# Reshaping a minibinder against ribonuclease P protein

The surface that this binder covers on the ribonuclease P protein component from Piscirickettsiaceae combines exposed hydrophobic side chains, an accessible strand edge and several positively charged residues. The binder has 63 residues, arranged as two helices followed by a short strand and a tail.

Target sequence: MASRQNADSPDKPEDASAAQAAQSQTAECASGLLDYDALLAGETFPKALRLRKPGEFRHVFANATRFANRHWTFLVRENGLPIPRMGLAIARKQAGKAHDRNRIKRIARECFRKQKRALVGYDIVILARQGVADVDNATLVRSFEHLVRKIRKHFQTKDTQ

Starting binder sequence: QNAEEEFSRAFDAFDEAIDELKERLEASGGNDPRLIRALAELQRSRADFGIRFFEENFEIEFD

Modelled complex:
Amino acid sequence: MASRQNADSPDKPEDASAAQAAQSQTAECASGLLDYDALLAGETFPKALRLRKPGEFRHVFANATRFANRHWTFLVRENGLPIPRMGLAIARKQAGKAHDRNRIKRIARECFRKQKRALVGYDIVILARQGVADVDNATLVRSFEHLVRKIRKHFQTKDTQ
Amino acid sequence: QNAEEEFSRAFDAFDEAIDELKERLEASGGNDPRLIRALAELQRSRADFGIRFFEENFEIEFD
């Protein structure tokens, strides 16, 4: 919890920008344009980087590329924005215990927070695969990082010409 | 039983069909309105499948 890492040290700790975790030294957020540099600052996970609504997931499903390994499946769609956005879904039958779901959610959030600059330009829907509740944190983290590298490699080669 | 695997398999089948339509559209010069609409309808169908399957089998976690 102490690693919240938002950039509100300059005196805007949790006012109107707290929901976005963006630190703004002006009142620019009211225009509907987000302060993208603030959203990418540090290792925060503001609401603007989250996919939460069914329509946002539907948008990804319409035109996404699938990347998967033993623990995670990522559905990735280019979003045309200078930010990444992430959503997580867990199958009901797979991890029915609340503490298992909270652990998986925390791991995905922490990994995304640390790697968000590497994922700029993509909307990512993450599915936790069967058995992840029984896998240790370090392994799930390395597995997440593996898919981030695959995404970057894939779109860098597609992006060249 | 393995909902994620079933979703992924269906998603890949849609992806193959979408890729085929994209190739046909490119071969037609990119402007054939019937192919443009067919592609949009298939992408919409994948999105509709995804949301329905999602609501039945998964929970969204970042609320």

The binder's helices lie over target F57, F61, L75 and L127, while its strand and tail make backbone hydrogen bonds with target I90 and L88. Acidic binder side chains meet target R58, R66, R92, R101 and R129.

All structures and changes in binding described here are predictions, not measurements. Each variant makes one replacement in the running best, which is initially the starting design, and is compared with it.

## Variant 1: A17R

With A17R in the binder's first helix, predicted affinity increases. Neither alanine nor arginine holds a steady contact with the target, and elsewhere binder F11 loses its packing against target F61. The contacts therefore do not explain the gain. R17 is carried forward.

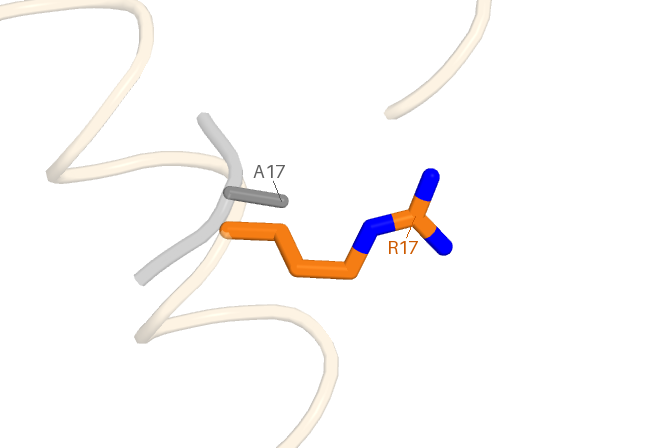
A17R, with the old side chain gray and the new one orange; target residues, blue in the close-ups, are too distant to appear here. Dashes in these pictures mark polar contacts in a single prediction; the description keeps to bonds found in a majority of the models.

## Variant 2: Q43E

Q43E, in the second helix, ranks far lower. Glutamine rests against target A62 and hydrogen-bonds to target N63, whereas glutamate keeps only the A62 contact. The two side chains are nearly the same shape, but a carboxylate cannot donate a hydrogen bond and is costlier to remove from water. It may be poorly suited to this uncharged spot, although contacts also shift elsewhere. Q43 stays.

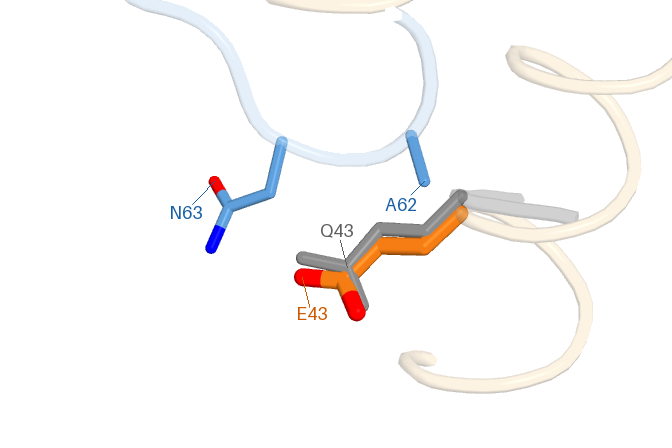
Q43E beside target A62 and N63.

## Variant 3: E4D

The modelled interaction gets weaker with E4D, near the start of the first helix. Glutamate hydrogen-bonds to target T73, lies against target L127 and forms a salt bridge with target R129. Aspartate keeps the bridge and finds the backbone of target Q130, but loses T73 and L127. Since the charge is unchanged, the likely problem is reach: aspartate is one methylene shorter. E4 is retained.

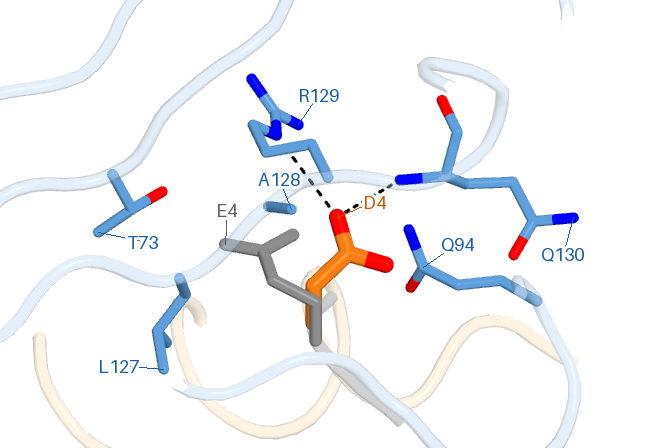
E4D among target T73, L127, R129 and Q130.

## Variant 4: I60V

I60V, in the binder's strand, comes out ahead in the prediction. Both side chains touch target F57, and both have the beta branching that suits a strand. Binder F62 meanwhile loses contact with target F45, M86 and G87, so the contacts offer no clear reason for the improvement. V60 joins R17 in the running best.

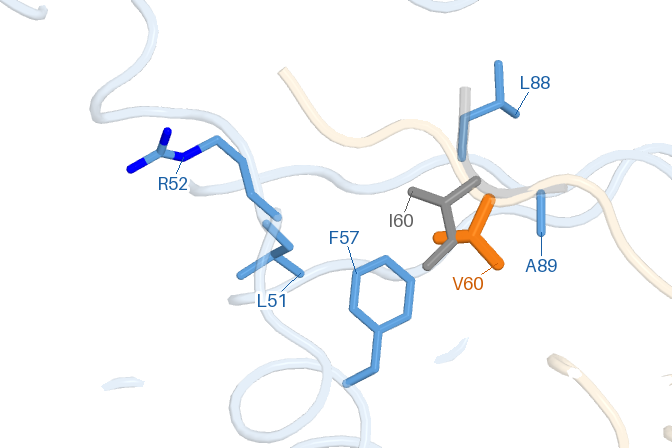
I60V with target L51, R52, F57, L88 and A89.

## Variant 5: Q43E

When Q43E is made in the design carrying V60, predicted affinity is much lower. Glutamine sits against target A62, but glutamate hardly reaches it, and binder S8 and F11 lose their packing against target R66. Here glutamine has no steady hydrogen bond to lose, so the two Q43E results together suggest that the added charge is itself unfavorable. The running best keeps Q43.

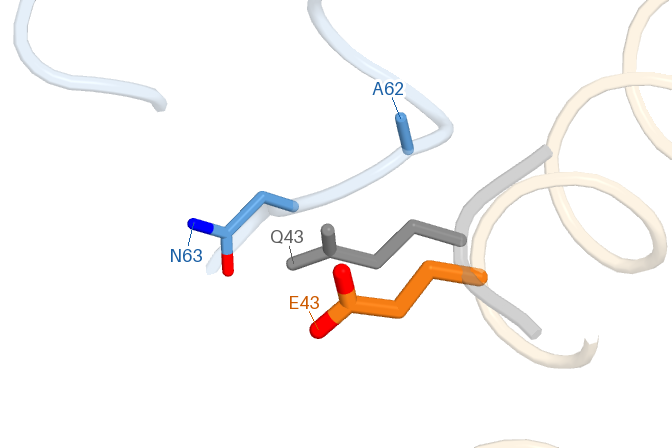
Q43E shown with target A62 and N63.

## Variant 6: E59N

The strand replacement E59N leaves predicted affinity about the same. Asparagine preserves the backbone pairing with target I90 and the packing against target R92, and adds a hydrogen bond to R92. Strand pairing uses main-chain atoms, which may explain why the side chain's charge can go at no evident cost. The replacement is not adopted.

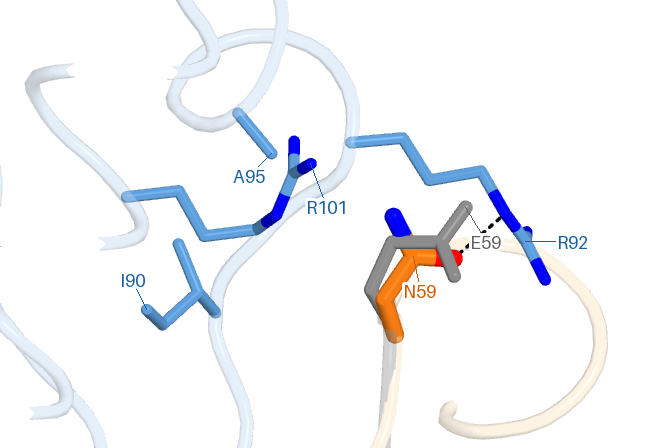
E59N near target I90, R92 and R101.

## Variant 7: D12K

Predicted affinity decreases sharply with D12K in the first helix. Aspartate forms a salt bridge with target R66, while lysine finds no lasting partner. Binder S8 and F11 also lose contact with that arginine. Reversing the charge probably turns attraction into repulsion and unsettles the neighboring packing. D12 remains.

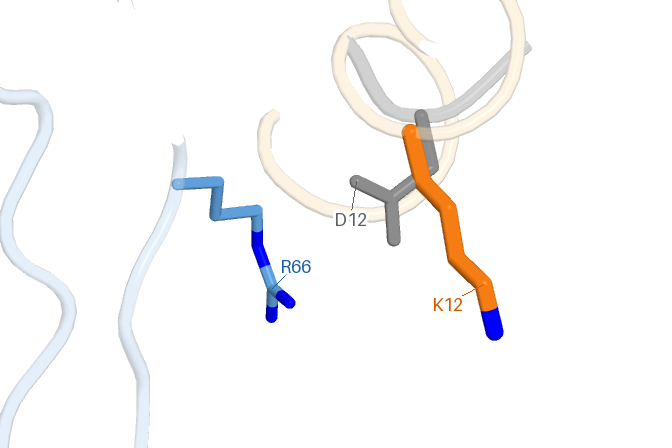
D12K and target R66.

## Variant 8: A47W

A47W, in the second helix, comes out far behind in the prediction. Alanine fits against target R58 and A62. With tryptophan, the binder cannot be placed reliably on the target, so there are no new contacts to interpret. A reasonable inference is that a space suited to a methyl group cannot take an indole ring. A47 is kept.

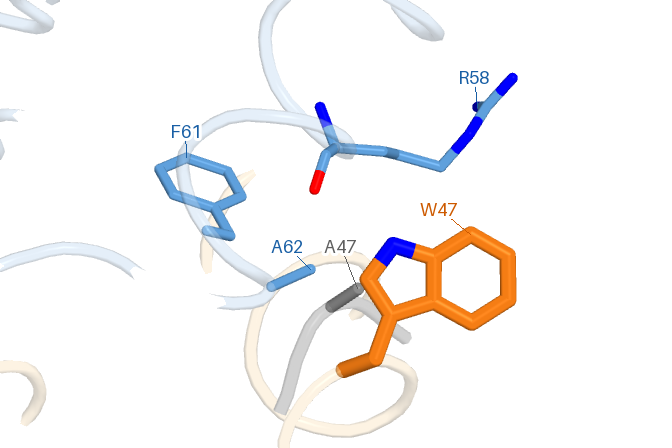
A47W with target R58, F61 and A62.

## Variant 9: G50L

The modelled interaction gets stronger with G50L, also in the second helix. Glycine only grazes target F61, whereas leucine packs against it. Leucine can cover more of this hydrophobic residue and also favors a helix more than glycine does, so either effect could contribute. In the tail, binder E61 gains a salt bridge with target R101, and binder F62 regains target F45 and M86. L50 is carried forward with R17 and V60.

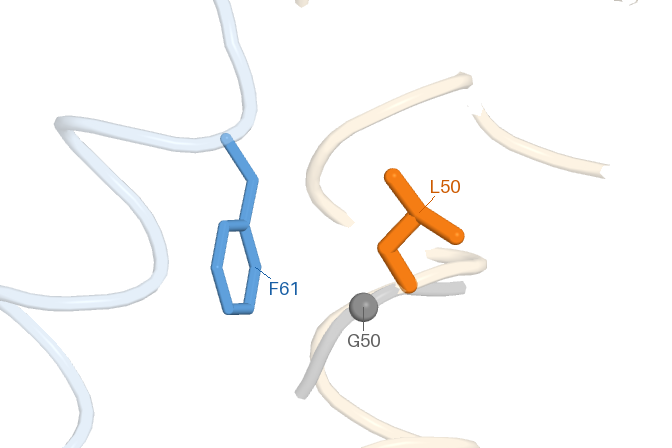
G50L next to target F61.

## Variant 10: E59D

E59D, in the strand, ranks about level with the running best. The backbone hydrogen bond to target I90 persists, while the salt bridge moves from target R101 to target R92. As with asparagine, the position seems to tolerate a different polar side chain while the strand pairing holds. E59 stays.

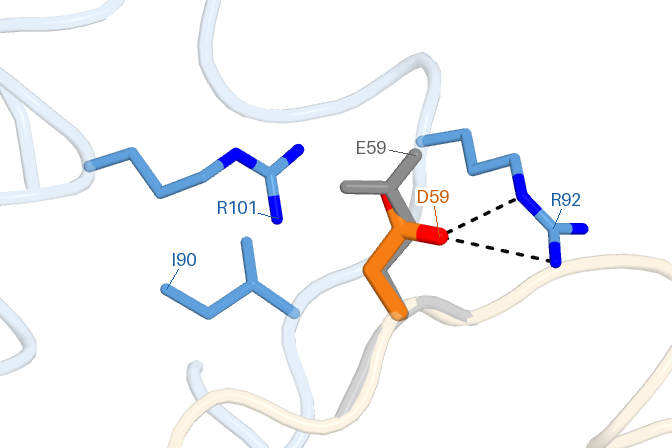
E59D with target I90, R92 and R101.

## Variant 11: N57H

At the end of the second helix, N57H makes little difference to predicted affinity. Both residues form a backbone-to-backbone hydrogen bond with target R92. That bond needs neither the side-chain amide nor the imidazole ring, which plausibly accounts for the tolerance. The running best is unchanged.

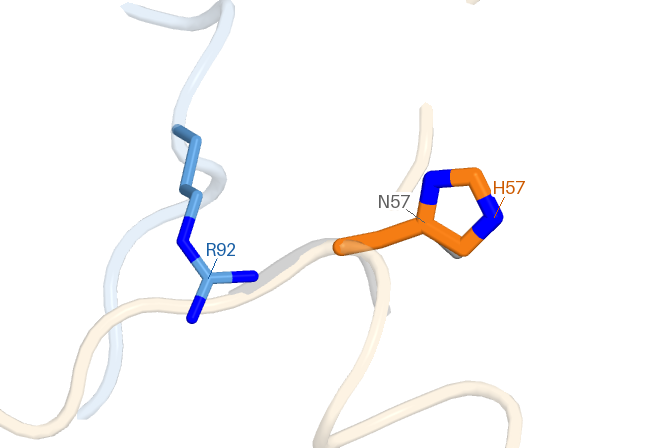
N57H beside target R92.

## Variant 12: D15M

Predicted affinity is lower with D15M in the first helix. Aspartate and methionine each just brush target A64, so the contacts leave the decline unexplained. One possibility is that a hydrophobic side chain with little to bury itself against suits this site less well than a charged one. D15 is retained.

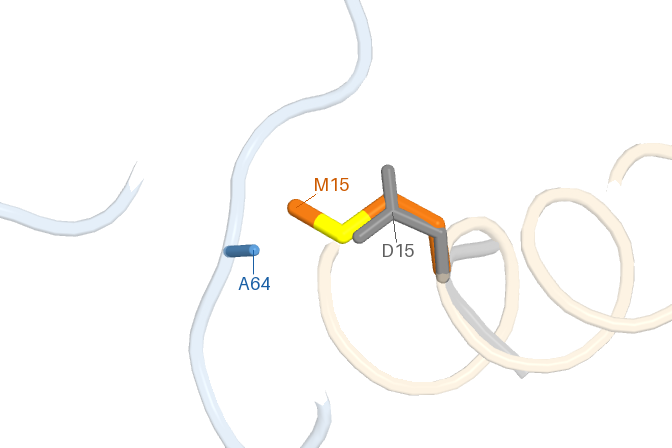
D15M near target A64.

## Variant 13: I51F

With I51F in the second helix, the modelled interaction is about as strong as before. Phenylalanine lies against the same target residues as isoleucine: P54, F57, R58 and F61. This patch appears to accept either a branched or an aromatic hydrophobic group, without rewarding the extra size. I51 remains.

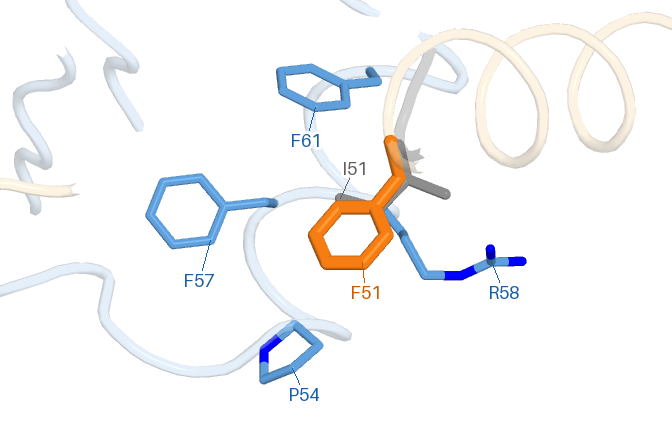
I51F against target P54, F57, R58 and F61.

## Variant 14: S8V

S8V, in the first helix, comes out roughly even in the prediction. Serine and valine both rest against target R66. Exchanging a small polar side chain for a small nonpolar one preserves that contact, suggesting that the hydroxyl contributes little here. The replacement is not kept.

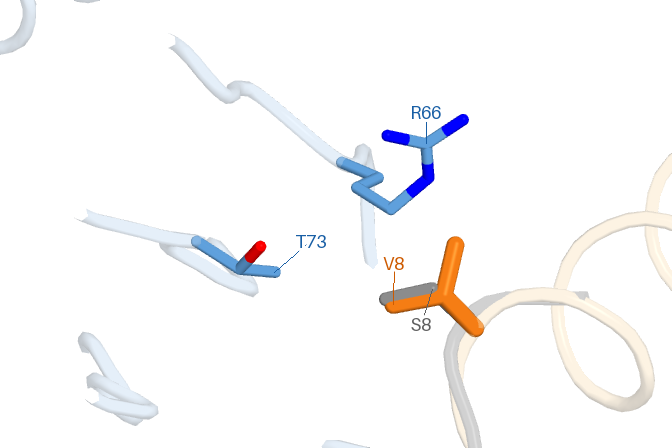
S8V with target R66 and T73.

## Variant 15: R52D

Predicted affinity holds about steady with R52D in the binder's second helix. Neither side chain engages the target consistently, though binder D63 gains a backbone hydrogen bond to the target's own R52. Unlike D12K, this charge reversal breaks no salt bridge across the interface, which may be why it is tolerated. The binder keeps its arginine.

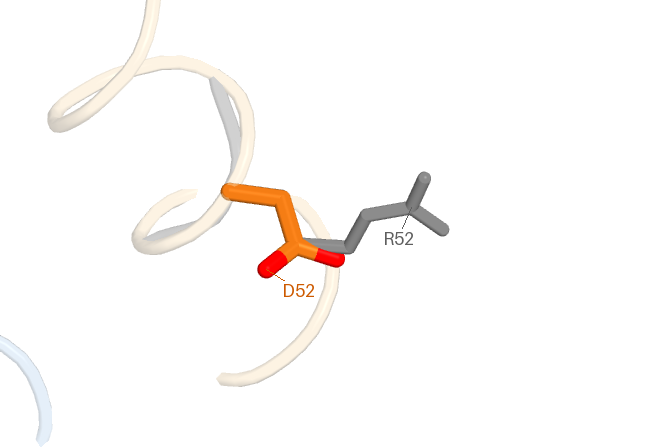
Binder R52D, with no target residue near enough to be drawn.

## Variant 16: F58H

The modelled interaction gets much weaker with F58H in the strand. Phenylalanine contacts target A89, I90, A91 and L127. Histidine loses L127 but retains the others, along with the backbone hydrogen bond to target R92. Binder E4 also loses target T73 and L127, and binder F7 loses target F61. The smaller, more polar ring probably fits this hydrophobic patch poorly, with effects that spread to the first helix. F58 stays.

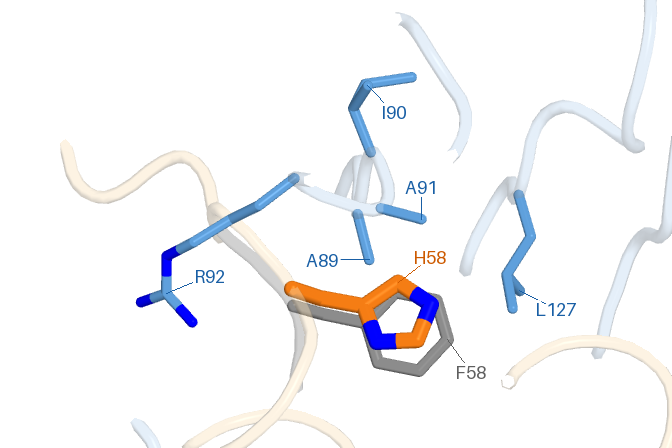
F58H among target A89, I90, A91, R92 and L127.

## Variant 17: D15Y

D15Y, in the first helix, ranks lower. Aspartate skims target A64, and tyrosine makes only glancing contact with target A64 and T65. Nearby, binder Q43 loses its packing against target A62 and N63, and a hydrogen bond from binder R46 shifts from the backbone of target A62 to that of A64. As with methionine, giving up the charge for a bulkier group that packs little may be a poor exchange. D15 is kept.

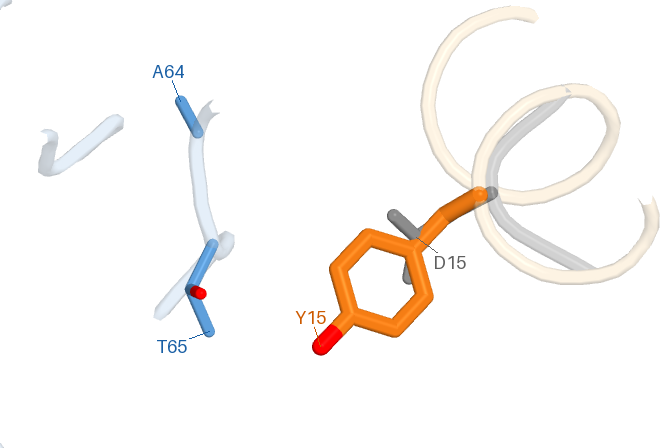
D15Y near target A64 and T65.

## Variant 18: E4W

With E4W in the first helix, predicted affinity decreases greatly. Tryptophan still lies against target L127 and R129, but the hydrogen bond to target T73 and the salt bridge with R129 are gone. Read alongside E4D, this suggests that the site favors both the charge and the length of glutamate, and that packing alone is no substitute. E4 remains.

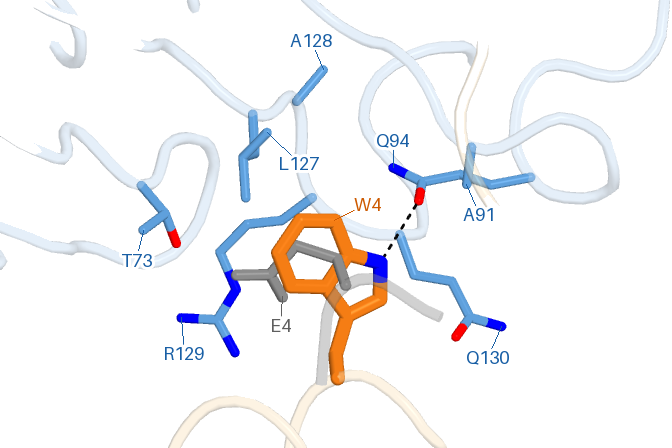
E4W among target T73, L127, R129 and Q130.

## The resulting design

The best design overall carries A17R, I60V and G50L, and its predicted affinity is much higher than that of the starting binder. Its interface is modelled with confidence.

Final binder sequence: QNAEEEFSRAFDAFDERIDELKERLEASGGNDPRLIRALAELQRSRADFLIRFFEENFEVEFD

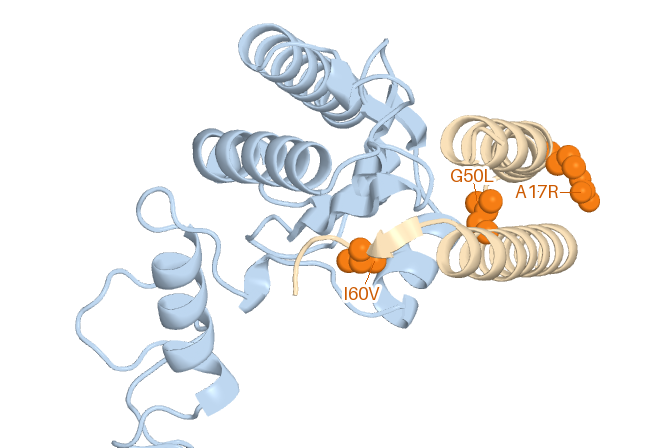
The whole final complex, with the target pale blue, the binder pale orange and the side chains that differ from the start as orange spheres.

## What this target wants from a binder

The predictions favor a hydrophobic center. Binder F7, L50, I51 and F54 gather around target F61, binder F11 covers target L75, and binder F58 lies over target A89 to A91 and L127. Of these, F7, F11 and F54 are supported by their contacts alone, having never been replaced. Leucine is preferred to glycine at binder position 50, and phenylalanine to histidine at 58, while 51 accepts isoleucine or phenylalanine. Position 47 appears to need a small side chain.

Around this center, the predictions favor acidic residues that reach particular arginines, notably binder E4 to target R129 and binder D12 to target R66. Negative charge does not help everywhere: beside target A62 and N63, neutral glutamine is strongly preferred at binder position 43. Binder positions 57 and 59, which bond through the backbone, tolerate the polar alternatives tried. Binder R17 and V60 are favored for reasons the contacts do not reveal.

The changes to avoid, according to the predictions, are shortening or removing the acid at binder position 4, reversing the charge at 12, putting an acid at 43, crowding 47, making the ring at 58 polar, and placing large hydrophobic groups at 15, where they find little to pack against.